# Minibinder variants against a Strongylidae GNAT domain protein

The target is a YitH/HolE acetyltransferase (GNAT) domain-containing protein from Strongylidae.

Target sequence: MEIGKGSNMVLLGVLEMSQKYATKYGFNKMPKYVYILANIPIEHLVIPDADPRYILKDFKDIELAKLLAYDASISHRNRGKFLYNFITKCKCYCKVALDPSGEIVGYCNIRVAYANFLAVSPLYADNEAIAQTLFAGVLSMIKDIKKYRFIEIHYPEFNKEAQRLCEFVGGGHTHAQPYLQCAFTKKVLPVDEAKVFGIVDGTNTFV

Starting binder: NNIEKLMRKFPMEIEPVDSDDFELMKKLKEDMAKDFLKDRPDLTEKDREEFMEVFEESLDILEELYVGN

Modelled complex:
């Protein structure tokens, strides 16, 4: 069966279902990597150091159009309305990172998920230092963080910087496993995966 | 919990790459959900009802995020 009448379609599926979606529905165009699911135990949480070169601002204090352009430069999606509503209507903690010239160089949103866990959704950053600073800043916003059990984050398996950051934040106790295959019906959409330290999570999108 | 594990196996994230047309997204998700349940003869009737309840609630939330003000 061909889904979408020849349009390019995407899904993000658990690895055990990947072959079925490829053969039955034609989702057989895949990037050469999978997403890792990392579960960071809050019991062992280590807040990383912030890099003082970067300024963190609240979502409400930044020019929305610039944030949406930054997101689109990585995700290549026209998803501004979704993103705005996701951050403002869900229970979220969000920071935007600026460089010394005032340009956006990353953002992080953490959503409170069902069953007492936190979901990174997303963590985009131009480099590891920015990702580390954002993660530190957003985690520091969460009062009573110890009431949650773990932080869930998905990142491209080749992003060793994301792997290192997640291992550090979990105090060496992070559990990580290959988990999700992104698959397309027509063409793999190139995203700027080196800047993806965590995808949007919440069953709404693929990156 | 059992429903959470079931929902993780369903590709709720299915969407058109070049469109934010919610009706197209909804149609795709509905077609996939129907076929997902068809391929799971191991599920009880109660399991199927719980899946559909969660699935429909998820669609309502997504509609608010993509369409609502």
């Amino acid at each position: 069966m061909e889904i979408g009448k020849g349009s390019n379609m995407v899904l993000l599926g658990v690895l055990e279902m990947s072959q079925k979606y490829a053969t039955k529905y034609g989702f057989n165009k895949m990037p050469k990597y999978v997403y890792i699911l990392a579960n960071i135990p809050i019991e062992h949480l280590v807040i990383p150091d912030a890099d003082p070169r970067y300024i963190l601002k609240d979502f409400k204090d930044i020019e929305l159009a610039k944030l949406l352009a930054y997101d689109a430069s990585i995700s290549h999606r026209n998803r501004g309305k979704f993103l705005y509503n996701f951050i403002t209507k869900c229970k979220c903690y969000c920071k935007v990172a600026l460089d010394p010239s005032g340009e956006i160089v990353g953002y992080c949103n953490i959503r409170v998920a069902y069953a007492n866990f936190l979901a990174v959704s997303p963590l985009y950053a131009d480099n590891e230092a920015i990702a580390q600073t954002l993660f530190a800043g957003v985690l520091s916003m969460i009062k009573d963080i110890k009431k949650y059990r773990f932080i869930e984050i998905h990142y491209p398996e080749f992003n060793k910087e994301a792997q290192r950051l997640c291992e550090f934040v979990g105090g060496g106790h992070t559990h990580a496993q290959p988990y999700l295959q992104c698959a397309f019906t027509k063409k793999v959409l190139p995203v700027d995966e080196a800047k993806v330290f965590g995808i949007v999570d919440g069953t709404n999108t693929f990156v | 919990n059992n429903i959470e594990k079931l929902m993780r196996k369903f590709p709720m994230e299915i969407e058109p790459v070049d469109s934010d047309d919610f009706e197209l997204m909804k149609k795709l998700k509905e077609d996939m959900a129907k076929d997902f349940l068809k391929d799971r003869p191991d599920l009880t009737e109660k399991d199927r009802e719980e899946f559909m309840e969660v699935f429909e609630e998820s669609l309502d939330i997504l509609e608010e995020l993509y369409v609502g003000n």

Nothing here was tested at the bench: all structures and effects on binding are a model's predictions.

## 1. Binder position 17

Histidine in place of Val17 underperforms in silico, and the parent sequence stays. This loop valine lies against target Asn8, Met9, Val10, Phe184 and Leu189, with backbone hydrogen bonds to Asn8 and Arg77. Histidine only grazes Arg77, suggesting that its ring is too bulky for the site.

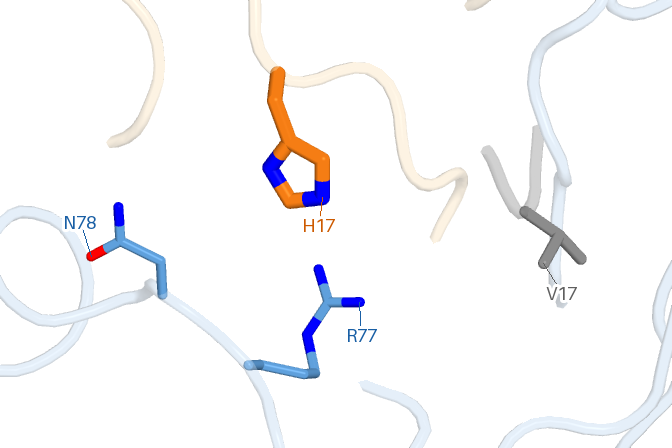
Histidine (orange) in place of Val17 (gray, from the old binder overlaid on the new pose), with target Arg77 and Asn78 in blue. Only one of the repeated predictions is pictured each time, with dashes for its possible hydrogen bonds; only those that persist from model to model count as bonds in the text.

## 2. Binder position 65

Glutamine in place of Leu65, in helix 3, is far inferior by the score and is dropped. Both residues touch target Phe82, Asn85 and Phe86 and make a backbone hydrogen bond to Asn85. The likely cost is burying a polar amide against aromatic rings.

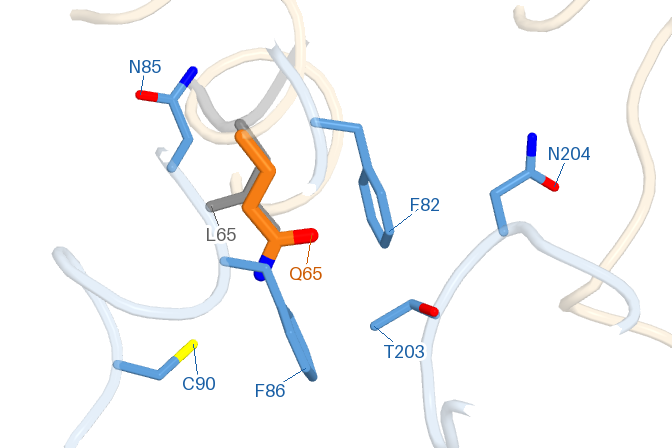
Glutamine in place of Leu65, near target Phe82, Asn85 and Phe86.

## 3. Binder position 32

With leucine in place of Met32, the score is about level, so methionine remains. Either side chain rests on target Tyr25 from helix 2, and they appear to offer interchangeable hydrophobic surfaces.

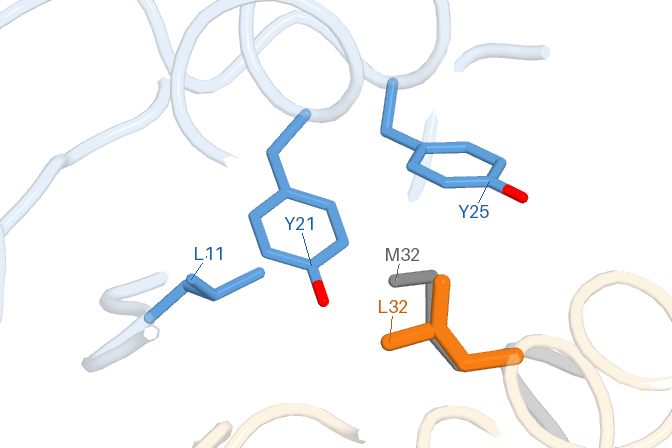
Leucine in place of Met32, with target Leu11, Tyr21 and Tyr25.

## 4. Binder position 32

Aspartate in place of Met32 underperforms by a wide margin and is discarded. It leaves target Tyr25 for a salt bridge with Lys20 and a hydrogen bond to Tyr21. The pose shifts: binder Glu4 and Arg8 find new contacts, while Lys9 loses target Glu16 and Tyr21. The new polar bonds apparently cannot replace hydrophobic packing on Tyr25.

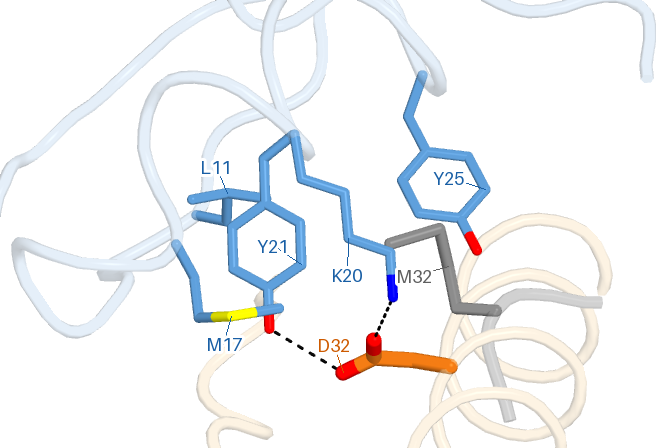
Aspartate in place of Met32, with target Lys20, Tyr21 and Tyr25.

## 5. Binder position 13

Phenylalanine in place of Glu13 performs on a par with the parent sequence and is not adopted. The loop glutamate leans on target Leu12; phenylalanine pairs with that residue's backbone and reaches Asn204, Thr205 and Phe206. Binder Ile14 loses target Leu11, which may offset the gain.

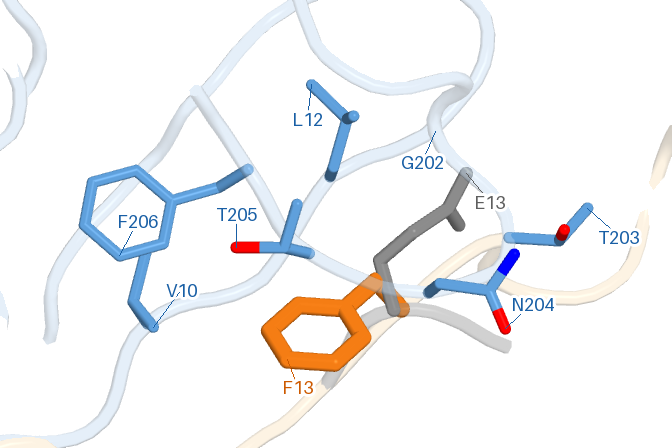
Phenylalanine in place of Glu13, with target Leu12, Asn204, Thr205 and Phe206.

## 6. Binder position 15

Alanine in place of Glu15 is superior by the score, and this variant becomes the parent sequence. The loop keeps its backbone hydrogen bond with target Val10 but gives up side-chain packing there and a salt bridge with Arg77. Binder Met12 gains backbone pairing with target Leu12 and touches Leu180. A smaller residue may let the loop settle better against the target's strand.

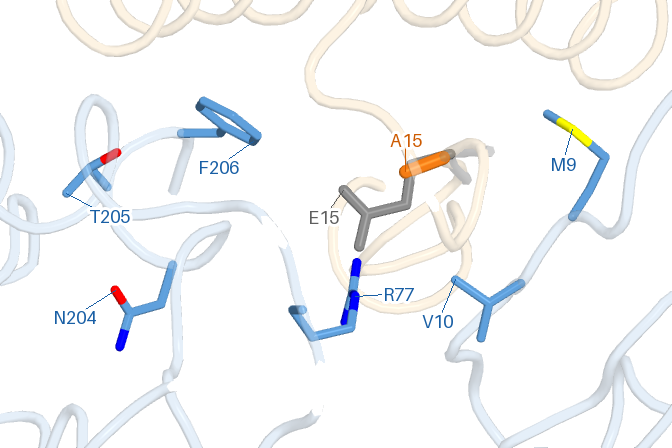
Alanine in place of Glu15, with target Val10 and Arg77.

## 7. Binder position 39

Tyrosine in place of Asp39 underperforms badly in silico and is not kept. From helix 2, aspartate forms salt bridges with target Lys20 and Lys24, whereas the neutral ring merely rests on Lys24. Binder Met12 also loses contacts. The lysine pair probably needs a negative partner.

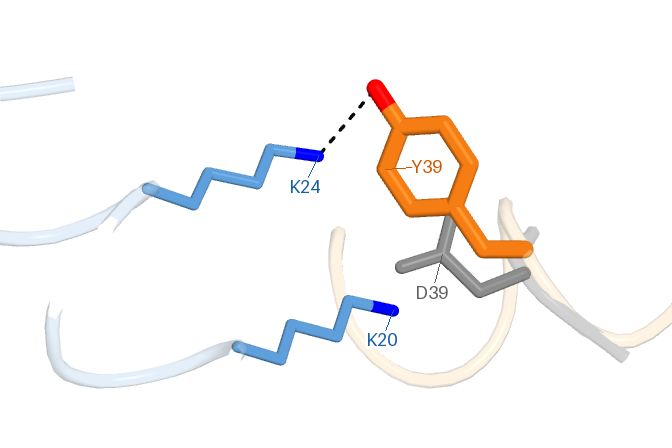
Tyrosine in place of Asp39, with target Lys20 and Lys24.

## 8. Binder position 14

The variant with phenylalanine in place of Ile14 is far inferior by the score, so isoleucine stays. In the parent sequence this loop residue touches target Phe27; phenylalanine adds Ile3, Met9 and Leu11. The extra contacts do not explain the decline, though the ring may crowd the loop, where binder Met12 stops packing on target Leu12.

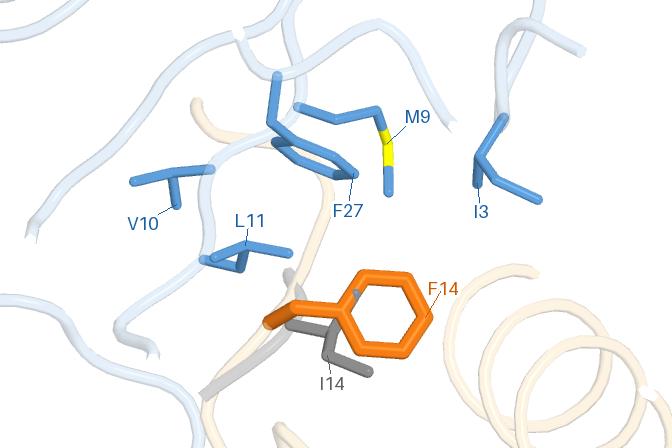
Phenylalanine in place of Ile14, among target Ile3, Met9, Leu11 and Phe27.

## 9. Binder positions 13 and 61

Glutamine in place of Glu13, together with valine in place of Ile61, underperforms, and neither is retained. In the current parent sequence, Glu13 forms a salt bridge with target Arg77. Glutamine loses it but hydrogen-bonds to the backbone of Gly202 and Asn204. Position 61, in helix 3, has no lasting target contact either way. The loss cannot be assigned to one substitution.

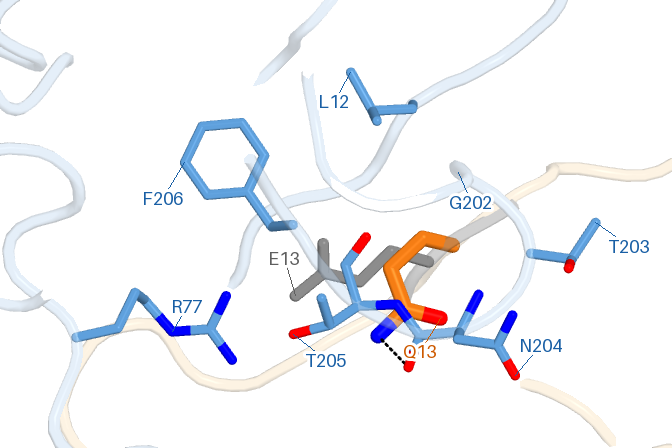
Glutamine in place of Glu13, with target Arg77, Gly202 and Asn204.

## 10. Binder position 14

Histidine in place of Ile14 heavily underperforms the parent sequence, which stands. The side chain leaves target Phe27 to hydrogen-bond with the backbone of Asn204 and Thr205, and binder Met12 loses its hold on target Leu12 and Leu180. Taken with phenylalanine, this suggests that an aliphatic side chain fits here better than a ring.

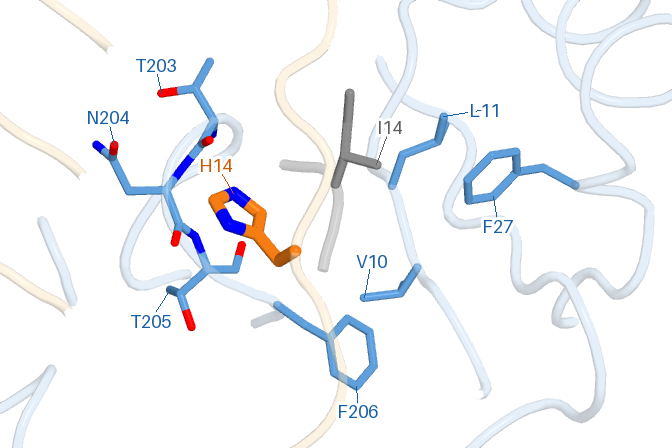
Histidine in place of Ile14, with target Phe27, Asn204 and Thr205.

## 11. Binder position 20

Alanine in place of Asp20 is much inferior by the score and is set aside. The loop aspartate only brushes target Asn78, and alanine has no persistent contact. So small a change hardly explains the result; aspartate may help shape the binder's loop leading into helix 2.

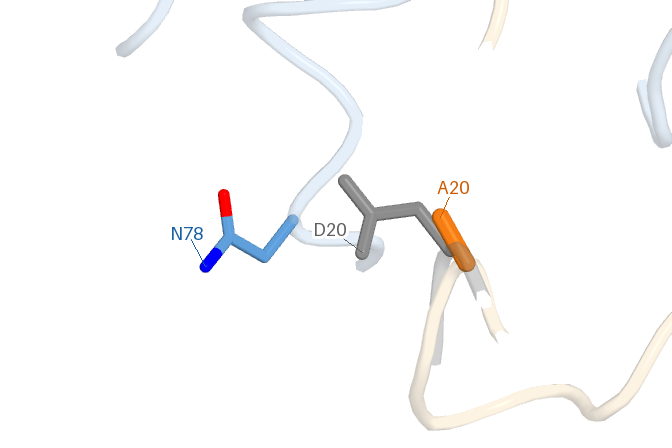
Alanine in place of Asp20, near target Asn78.

## 12. Binder positions 25 and 65

Isoleucine in place of Met25 and phenylalanine in place of Leu65 together leave the score essentially unchanged, and the parent sequence continues. In helix 2, Ile25 reaches target Asn204, where methionine had no stable contact. Phe65 keeps leucine's contacts and adds target Cys90. The aromatic patch seems to tolerate a larger hydrophobic residue, although the two effects could cancel.

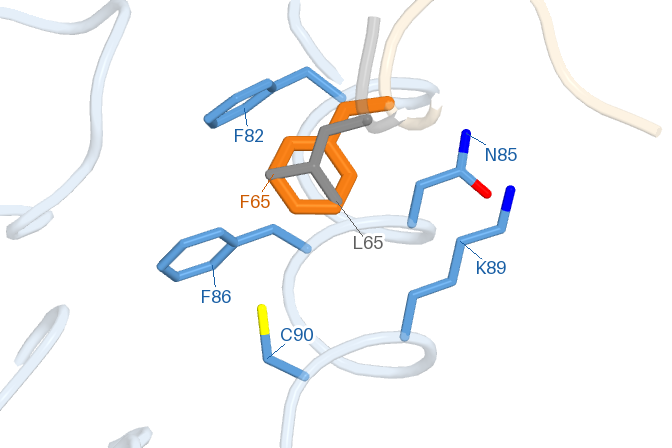
Phenylalanine in place of Leu65, with target Phe82, Phe86 and Cys90.

## 13. Binder position 31

Asparagine in place of Asp31, in helix 2, strongly underperforms in silico and is dropped. Aspartate lies against target Met1, which asparagine scarcely reaches. The two are similar in size, so the lost charge may matter, but the contacts give no clear explanation.

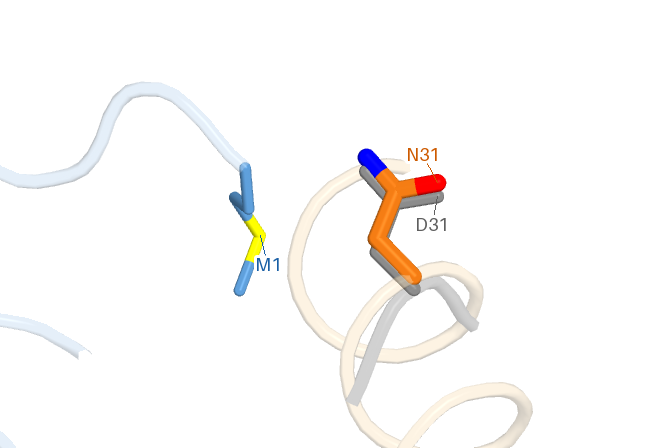
Asparagine in place of Asp31, beside target Met1.

## 14. Binder positions 17 and 58

Threonine in place of Val17, combined with isoleucine in place of Ser58, outperforms the parent sequence, and both are carried forward. Threonine shares valine's branched shape and keeps target Asn8, Val10, Phe184 and Leu189, though not Met9. It adds a hydrogen bond to the Asn8 backbone, and its own backbone bonds to Arg77. Position 58, in helix 3, has no sustained target contact with either residue. The hydroxyl is a plausible contributor, but neither substitution is tested alone.

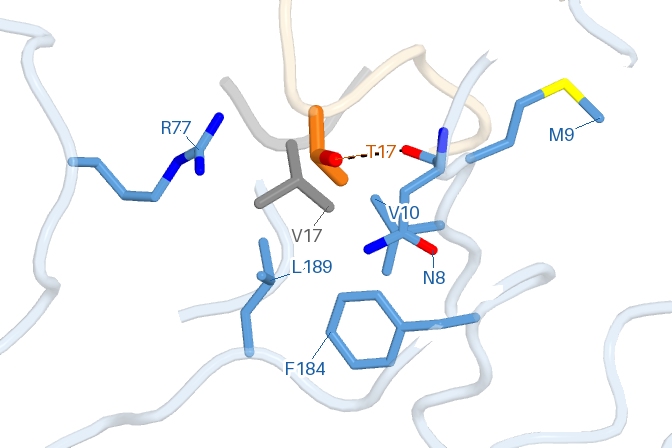
Threonine in place of Val17, with target Asn8, Val10, Arg77, Phe184 and Leu189.

## 15. Binder positions 18 and 64

Glutamate in place of Asp18 plus glycine in place of Glu64 is inferior by the score, so both are discarded. The loop aspartate hydrogen-bonds to target Ser7, a contact the longer glutamate misses. Glycine removes a salt bridge with target Lys89 and may also loosen helix 3. Either change could be responsible.

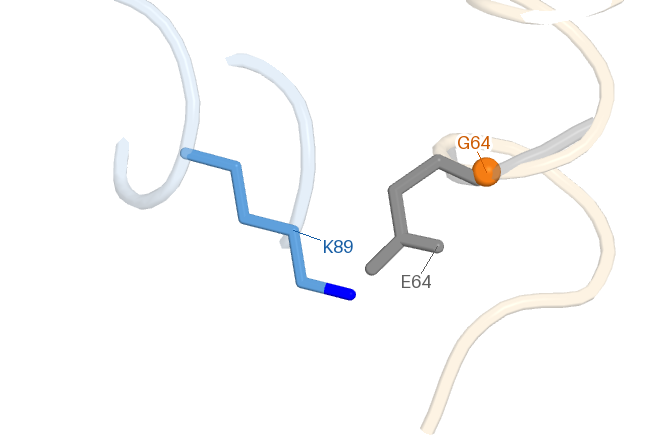
Glycine in place of Glu64, near target Lys89.

## 16. Binder position 29

With serine in place of Lys29, the variant underperforms sharply and is not kept. This helix 2 lysine only skims target Thr203, and serine makes no regular contact. Elsewhere, binder Glu4, Thr17 and Asp18 lose bonds to target Arg149, Arg77 and Ser7, respectively. The effect may be indirect, since serine supports helices less well than lysine.

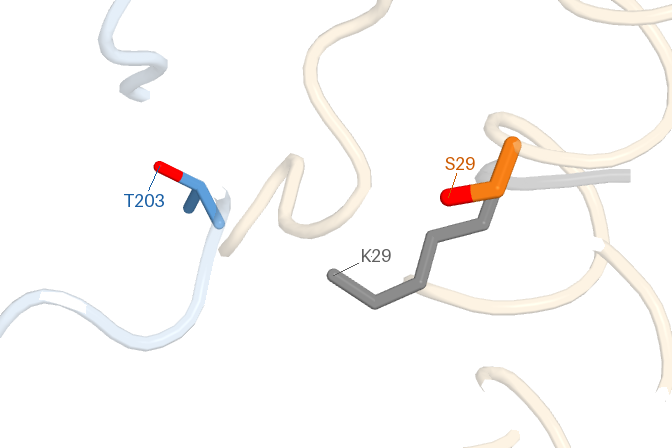
Serine in place of Lys29, near target Thr203.

## 17. Binder positions 65 and 67

Asparagine in place of Leu65, along with glutamine in place of Val67, is far inferior by the score, and the parent sequence is unchanged. Asn65 keeps target Phe82 and Asn85 but loses Phe86 and Cys90. Further along helix 3, Gln67 lacks valine's backbone hydrogen bond to target Lys81. The effects are not separated, but the result agrees with the earlier penalty for an amide at 65.

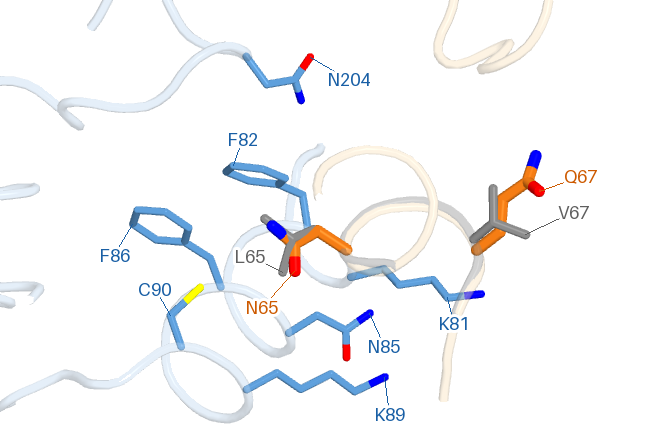
Asparagine in place of Leu65 and glutamine in place of Val67, with target Lys81, Phe82, Phe86 and Cys90.

## The resulting design

The best design is variant 14, with alanine in place of Glu15, threonine in place of Val17 and isoleucine in place of Ser58. It far outperforms the starting binder in silico, and its interface is predicted with confidence.

Final binder: NNIEKLMRKFPMEIAPTDSDDFELMKKLKEDMAKDFLKDRPDLTEKDREEFMEVFEEILDILEELYVGN

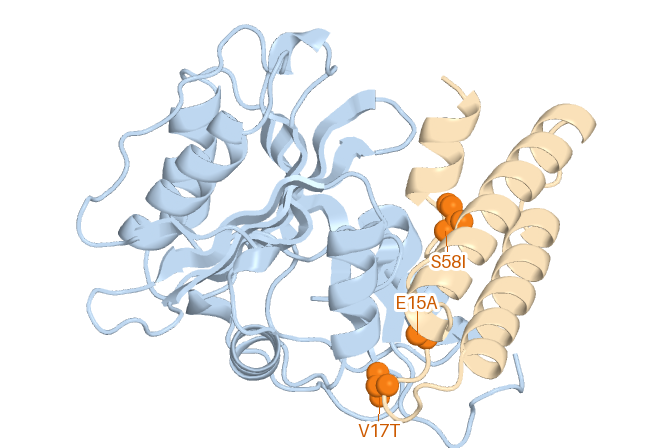
The final complex, with the target in pale blue, the binder in pale orange and the side chains that differ from the start as orange spheres.

## What the predictions favor

The predictions favor a binder loop whose backbone pairs with target Asn8 and Val10. It does best with isoleucine at 14 against target Leu11 and Phe27, alanine at 15, and a small branched residue at 17, where threonine can add a hydrogen bond.

On the helices, hydrophobic side chains are preferred at binder position 32 (methionine or leucine, on target Tyr25) and 65 (leucine or possibly phenylalanine, on target Phe82 and Phe86). Binder Asp39 supplies the negative charge for target Lys20 and Lys24. With less certainty, binder Asp18 and Glu64 are worth keeping for target Ser7 and Lys89.

The predictions argue against rings at binder position 14, histidine at 17, aspartate at 32, tyrosine at 39 and amides at 65. They also favor retaining binder Asp20, Lys29 and Asp31, despite their sparse contacts with the target.